Substitutions in a minibinder against a bacterial FAS1 domain-containing protein

The target was a bacterial FAS1 domain-containing protein: MSTLRNLLVLTAGGLIATAPVIAQPQSAAPSRTIVENASATPSLSTLVSAVKAAGLVETLSGPGPFTVFAPADPAFSALPAGTVDTLLKPENKGQLTSVLTYHVVPGRVTAQNLMQQIKTGGGTATLKTVQGAELKASLSGNSVVITDAAGGTATVTTADVQNRNGIVHVIDKVLMPM

The starting design was a 71-residue minibinder: DLFEEIIRIIRRFFRRFQNMSPEAFERFQKLRFRYMARYLILENSGASDEELREIIEEMEAEFEELLEEAQ

Computed backbone of the complex, before any changes:
Amino acid sequence: MSTLRNLLVLTAGGLIATAPVIAQPQSAAPSRTIVENASATPSLSTLVSAVKAAGLVETLSGPGPFTVFAPADPAFSALPAGTVDTLLKPENKGQLTSVLTYHVVPGRVTAQNLMQQIKTGGGTATLKTVQGAELKASLSGNSVVITDAAGGTATVTTADVQNRNGIVHVIDKVLMPM
Amino acid sequence: DLFEEIIRIIRRFFRRFQNMSPEAFERFQKLRFRYMARYLILENSGASDEELREIIEEMEAEFEELLEEAQ
């Protein structure tokens, strides 16, 4: 009786001791890109349509890393009537691309990174966008607020959505580069 | 200022490419993203002005090459 129990314990212990936890690198890397995750998110459907219309799907599916401030559908609905339809016209692809790339910051910028940068910057952090114009980040209460070049403000409503190639912060207003 | 310089160059080529074929415009957008991301990552890491200028020069050369390919 004790010999069989001891043999089973040794076998189980030996097998467990040799199993490397290979999942630690894999568990830190989400499986879906920003575009894949956004495409599966109903509240980001307008953003996805805009990314497709601008021809940026493959570019934003690249290795990055990227941080995207993603306006939810209500943010697009708050624009003047017909604005989204106008931006989606083929002749406005340059303007659409400018607006979309203004929402993209290189690197993985977490909400914690933003809060640290805001603190270090005396209440404001400056973010250089892939479009070239800057964003300002600040705090309003416990919320991160993004100020665009036009002086408009957007609040981060869902922070730190992890993706294979970056981070998404969902915002409640479309950012305008001017 | 090198940041203003890279933006000025990108803006100049953007105007050239936005009226070309969709394929040429998409290739330009891929290059633009890659070079701007490289520039900003290295700038944030403390790269020298010489290193950053090399990135700008390489970017401009690739844009010119793409223009020649696109006619």
């Amino acid at each position: 009786m004790s010999t069989l129990r001891n043999l089973l314990v040794l076998t189980a212990g030996g097998l467990i001791a040799t199993a490397p936890v290979i999942a630690q690198p894999q568990s830190a890397a989400p499986s879906r890109t920003i575009v894949e995750n956004a495409s599966a998110t109903p509240s980001l459907s307008t953003l996805v349509s805009a990314v497709k219309a601008a021809g940026l799907v493959e570019t934003l599916s690249g290795p990055g890393p990227f941080t995207v401030f993603a306006p939810a559908d209500p943010a697009f609905s708050a624009l003047p009537a017909g604005t989204v339809d106008t931006l989606l016209k083929p002749e406005n692809k340059g303007q659409l691309t400018s607006v979309l790339t203004y929402h993209v910051v290189p690197g993985r910028v977490t909400a914690q990174n933003l809060m640290q940068q805001i603190k270090t910057g005396g209440g404001t952090a400056t973010l250089k966008t892939v479009q070239g114009a800057e964003l300002k980040a600040s705090l309003s209460g416990n919320s991160v607020v993004i100020t665009d070049a036009a002086g408009g403000t957007a609040t981060v409503t869902t922070a730190d959505v992890q993706n294979r190639n970056g981070i998404v912060h969902v915002i409640d207003k479309v950012l305008m580069p001017m | 200022d090198l940041f203003e310089e890279i933006i000025r160059i990108i803006r100049r080529f953007f105007r050239r490419f936005q009226n070309m074929s969709p394929e040429a415009f998409e290739r330009f957008q891929k290059l633009r993203f890659r070079y701007m991301a490289r520039y900003l990552i290295l700038e944030n890491s403390g790269a020298s002005d010489e290193e950053l200028r090399e990135i700008i020069e390489e970017m401009e050369a690739e844009f010119e090459e793409l223009l020649e390919e696109a006619q």

All structures and outcomes below were computed, and none was confirmed by experiment.

The first design carried E43M, in the binder's second helix. The starting design could not be placed reliably on the target, so Glu43 had no assignable contacts. Predicted affinity fell. Placement remained uncertain with methionine, leaving no contacts to explain the result.

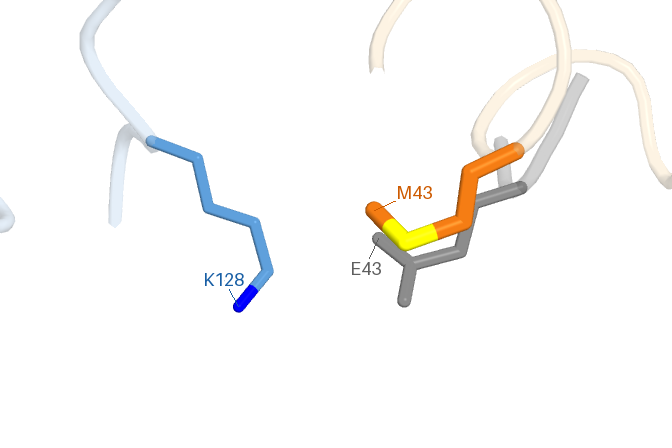
E43M beside target Lys128, with the old side chain in gray, the new one in orange and the target's residues in blue. Only one of the repeated predictions is pictured each time, with dashes for its possible hydrogen bonds; the text counts only contacts that most of the models share.

E26Y, also made on the starting design, put an aromatic ring early in the second helix, where Glu26 likewise had no known partners. Predicted affinity rose sharply, and this design became the running best. The binder now took a defined position, with Tyr26 hydrogen-bonded to the backbone of target Ala54 and lying against target Ala54, Lys93 and Gly94. A broad ring tipped with a hydroxyl probably anchored the helix by covering small residues while also supplying a directional bond.

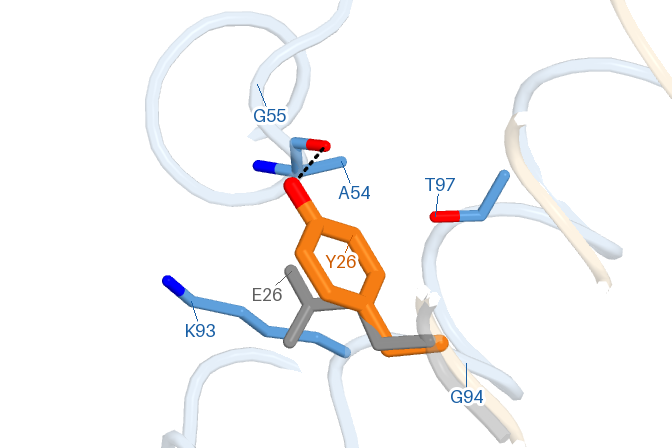
E26Y with target Ala54, Lys93 and Gly94, the old binder laid onto the new pose.

R32S shortened binder Arg32, which had touched target Gln131 and hydrogen-bonded to its backbone. The substitution was predicted to weaken binding greatly. The binder no longer settled into a reliable position, suggesting that serine could not span the gap that arginine had bridged.

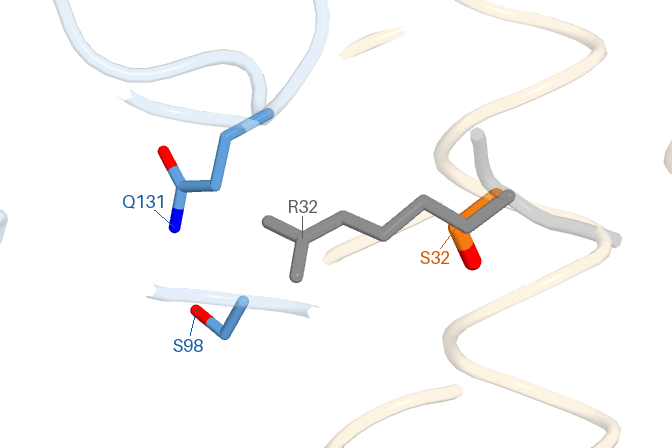
R32S with target Ser98 and Gln131, the variant laid onto the earlier design's pose.

P22K replaced binder Pro22, which rested against target Glu91 from the start of the second helix. This design was a poorer predicted binder than the running best. Lys22 still touched Glu91 but formed no salt bridge, and binder Arg32 lost its packing against target Gln131. Proline's rigidity may have positioned the helix in a way that a flexible lysine could not.

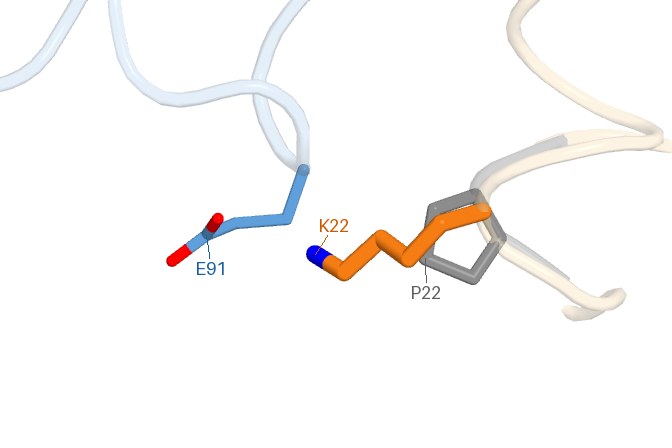
P22K beside target Glu91.

F25P exchanged binder Phe25, which lay over target Gly94, for proline. Predicted affinity fell steeply. Pro25 found no lasting partner, and contacts disappeared between binder Pro22 and target Glu91 and between binder Leu40 and target Val130. Beyond removing the ring, proline probably disturbed the second helix, which would account for losses so far apart.

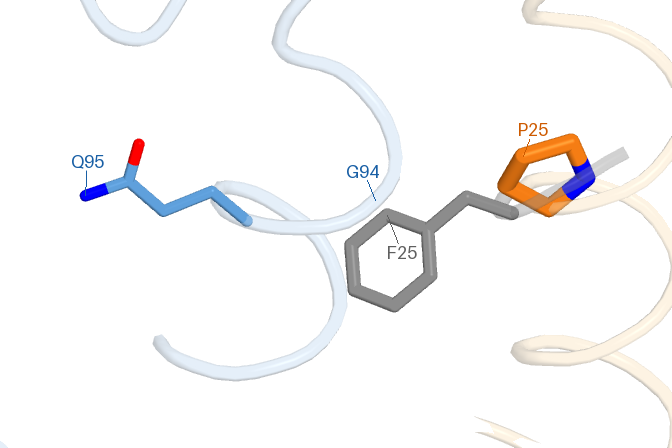
F25P near target Gly94 and Gln95.

Q29N removed one methylene from binder Gln29, a second-helix residue that met target Gly94 and Thr97. It was expected to hurt considerably. Asn29 kept both partners and even added a hydrogen bond to the Gly94 backbone, but binder Arg32 stopped resting against target Gln131. The shorter amide may have gained its bond by pulling the helix out of its better alignment.

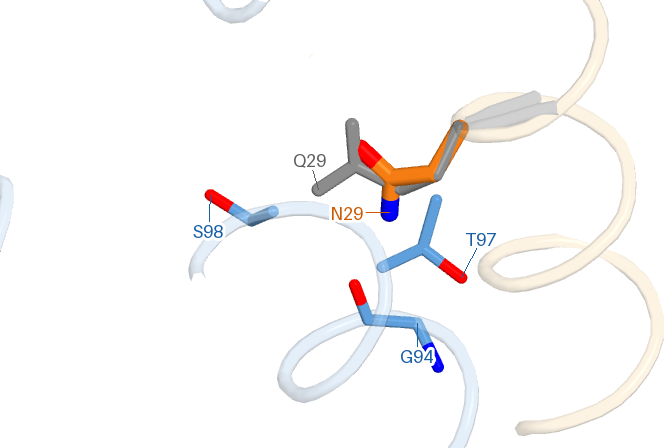
Q29N with target Gly94, Thr97 and Ser98.

Farther along that helix, L40I changed the branching of binder Leu40, which nestled among target Pro106, Lys128 and Val130. The design was a much poorer predicted binder. Ile40 retained Pro106 and Lys128 but missed Val130. Elsewhere, binder Phe33 gained target Phe66, while binder Ile41 lost target Gly64. Because the two isomers are similarly hydrophobic, shape was the likely cause, with branching next to the backbone fitting this patch less well.

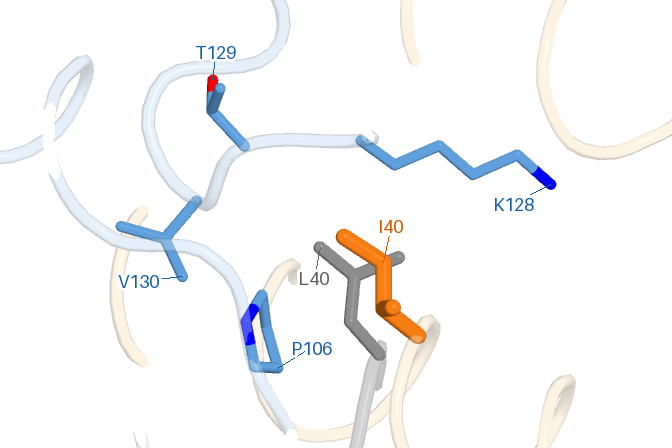
L40I among target Pro106, Lys128, Thr129 and Val130.

N44Q lengthened binder Asn44, which sat a turn later and only grazed target Pro106. It was predicted to impair binding. Gln44 made fuller contact with Pro106 and hydrogen-bonded to its backbone, so the contacts did not explain the decline.

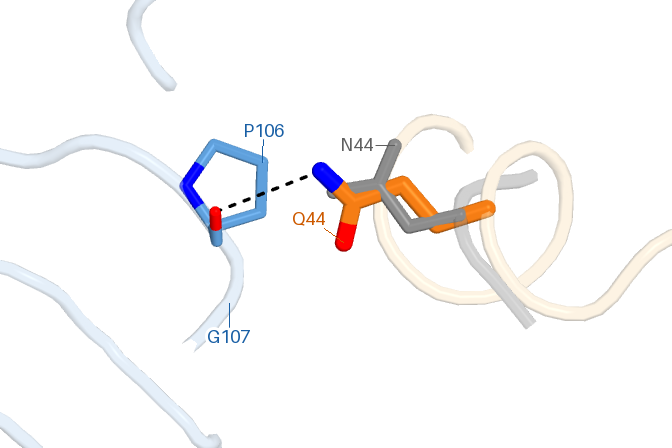
N44Q beside target Pro106 and Gly107.

In the binder's first helix, F3L replaced Phe3, which leaned on target Lys128. Predicted affinity fell a long way. With leucine, the binder had no dependable placement. An aromatic face can lie along a lysine's hydrocarbon chain and attract its positive charge, and the smaller aliphatic side chain may have been unable to fill that role.

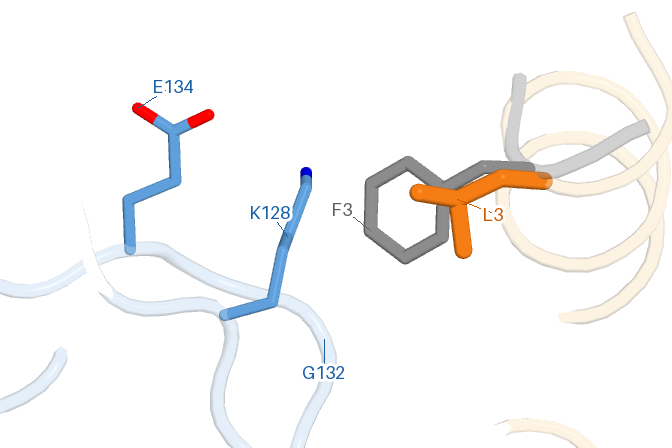
F3L with target Lys128, Gly132 and Glu134.

F33Y added a hydroxyl to binder Phe33, which reached from the middle of the second helix to target Leu56, Thr59, Leu60, Thr101 and Val130. The substitution was expected to hurt. Tyr33 lay instead against target Thr97, Ser98, Thr101, Val130 and Gln131, with a hydrogen bond to Ser98. Binder Gln29, Arg32 and Leu40 lost their packing against target Thr97, Gln131 and Val130, respectively. The hydroxyl probably steered the ring from the leucines toward polar partners, at its neighbors' expense.

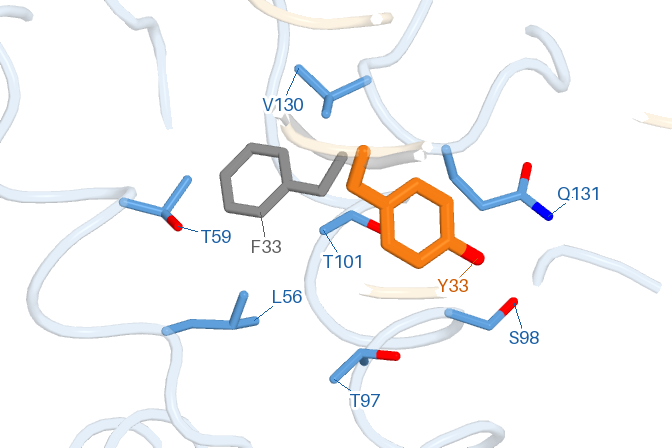
F33Y among target Leu56, Thr97, Ser98, Thr101, Val130 and Gln131.

F3M put methionine in place of binder Phe3, the ring beside target Lys128. It was predicted to impair binding severely. As with leucine, the binder's position became uncertain. The two results suggested that hydrophobicity alone, whether branched or flexible, did not replace the aromatic ring.

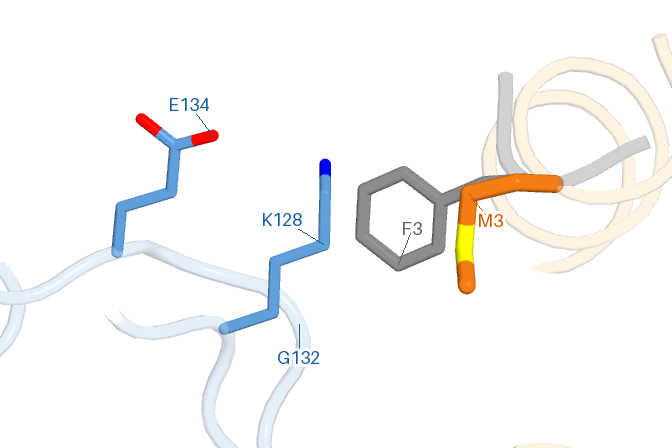
F3M with target Lys128, Gly132 and Glu134.

Q29E swapped the amide of binder Gln29, next to target Gly94 and Thr97, for a carboxylate. Predicted affinity rose, and the design, now carrying E26Y and Q29E, became the running best. Glu29 touched the same residues and, unlike asparagine, preserved glutamine's reach. Its charge may have suited the target helix bearing Lys93, but no salt bridge appeared, and the contacts alone did not account for the gain.

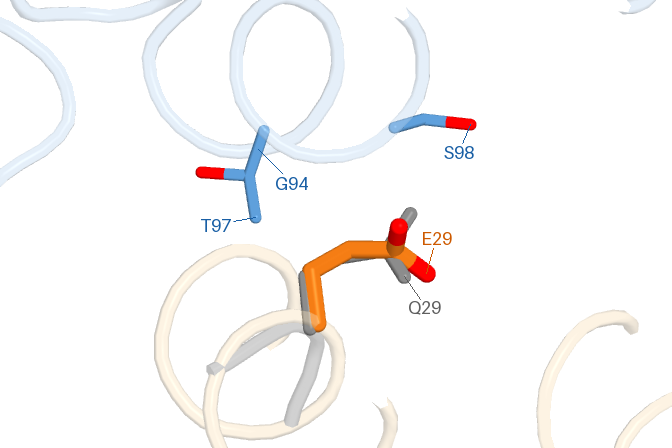
Q29E with target Gly94, Thr97 and Ser98.

F33I placed a branched aliphatic side chain where binder Phe33 met target Leu56, Thr59, Leu60, Thr101 and Val130. This was a far poorer predicted binder than the new running best. Ile33 reached only target Thr97 and Thr101, and binder Glu29 lost contact with Thr97. Bulk close to the backbone may have crowded this part of the interface without replacing the ring's more distant contacts.

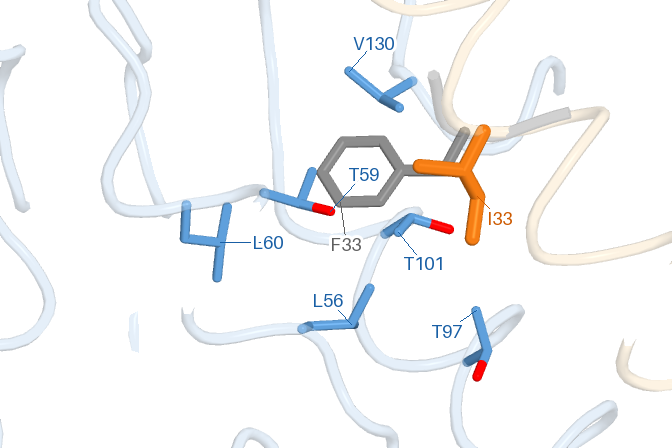
F33I among target Leu56, Thr59, Leu60, Thr97, Thr101 and Val130.

E43V removed the charge of binder Glu43, which in the running best formed a salt bridge with target Lys128. It was predicted to weaken binding. Val43 made no persistent contact with the target. Loss of the charge pair was the likely reason, consistent with the earlier decline when uncharged methionine occupied this position.

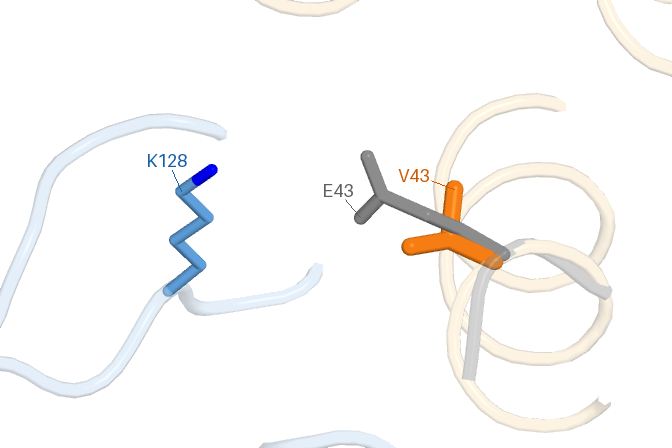
E43V beside target Lys128.

F33A cut binder Phe33 back to a methyl group, removing the ring that contacted target Leu56, Thr59, Leu60, Thr101 and Val130. The substitution was predicted to improve binding and was kept. Ala33 only brushed target Thr97, Thr101 and Val130, so its own contacts did not explain the gain. Small and favorable to helices, alanine may have let the surrounding residues seat more comfortably, whereas tyrosine and isoleucine had disrupted their contacts.

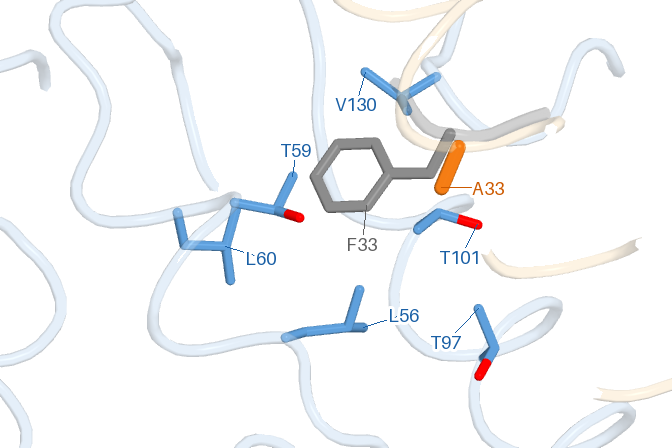
F33A among target Leu56, Thr59, Leu60, Thr97, Thr101 and Val130.

The best design overall combined E26Y, Q29E and F33A, had a confidently modelled interface, and was a far better predicted binder than the start: DLFEEIIRIIRRFFRRFQNMSPEAFYRFEKLRARYMARYLILENSGASDEELREIIEEMEAEFEELLEEAQ

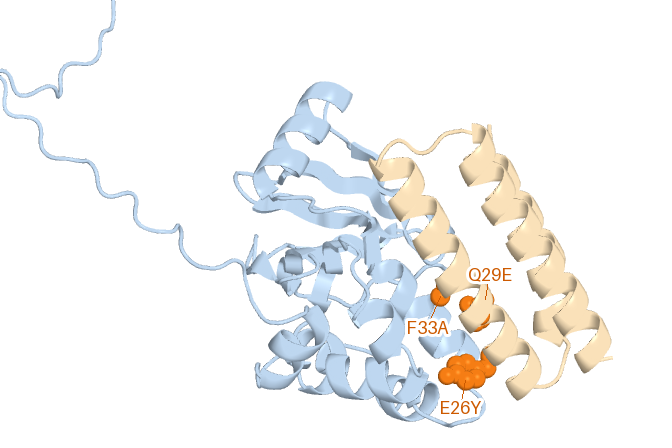
The whole final complex, with the target in pale blue, the binder in pale orange and the side chains from E26Y, Q29E and F33A as orange spheres.

Taken together, the predictions favored a binder whose second helix spanned the target's helical patch around Ala54 and Gly94 and its strand-and-loop surface around Pro106, Lys128 and Val130. On the helical patch, tyrosine at binder position 26 gave the largest predicted gain, combining ring contacts with a backbone hydrogen bond. Among the residues tried, it was best accompanied by proline at 22, phenylalanine at 25 and glutamate at 29. In the middle, the predictions favored a small alanine at 33 and a long hydrogen-bond donor at 32, where the final arginine bonded to target Thr101 and the backbones of Val130 and Gln131. At the far end, they favored leucine at binder position 40, with an aromatic ring at 3 and an acidic side chain at 43 both engaging target Lys128. Binder Ile7, Lys30, Met36, Ala37 and Ile41 also contacted the target but were never varied.

The predictions disfavored shortening binder position 29 or 32, putting proline at 25 or lysine at 22, replacing the ring at 3 with an aliphatic chain, lengthening 44, and making 43 hydrophobic. They also ran against isoleucine at 33 or 40 and tyrosine at 33. An added hydrogen bond was a poor guide by itself: binder Asn29, Tyr33 and Gln44 each made one while predicted affinity fell.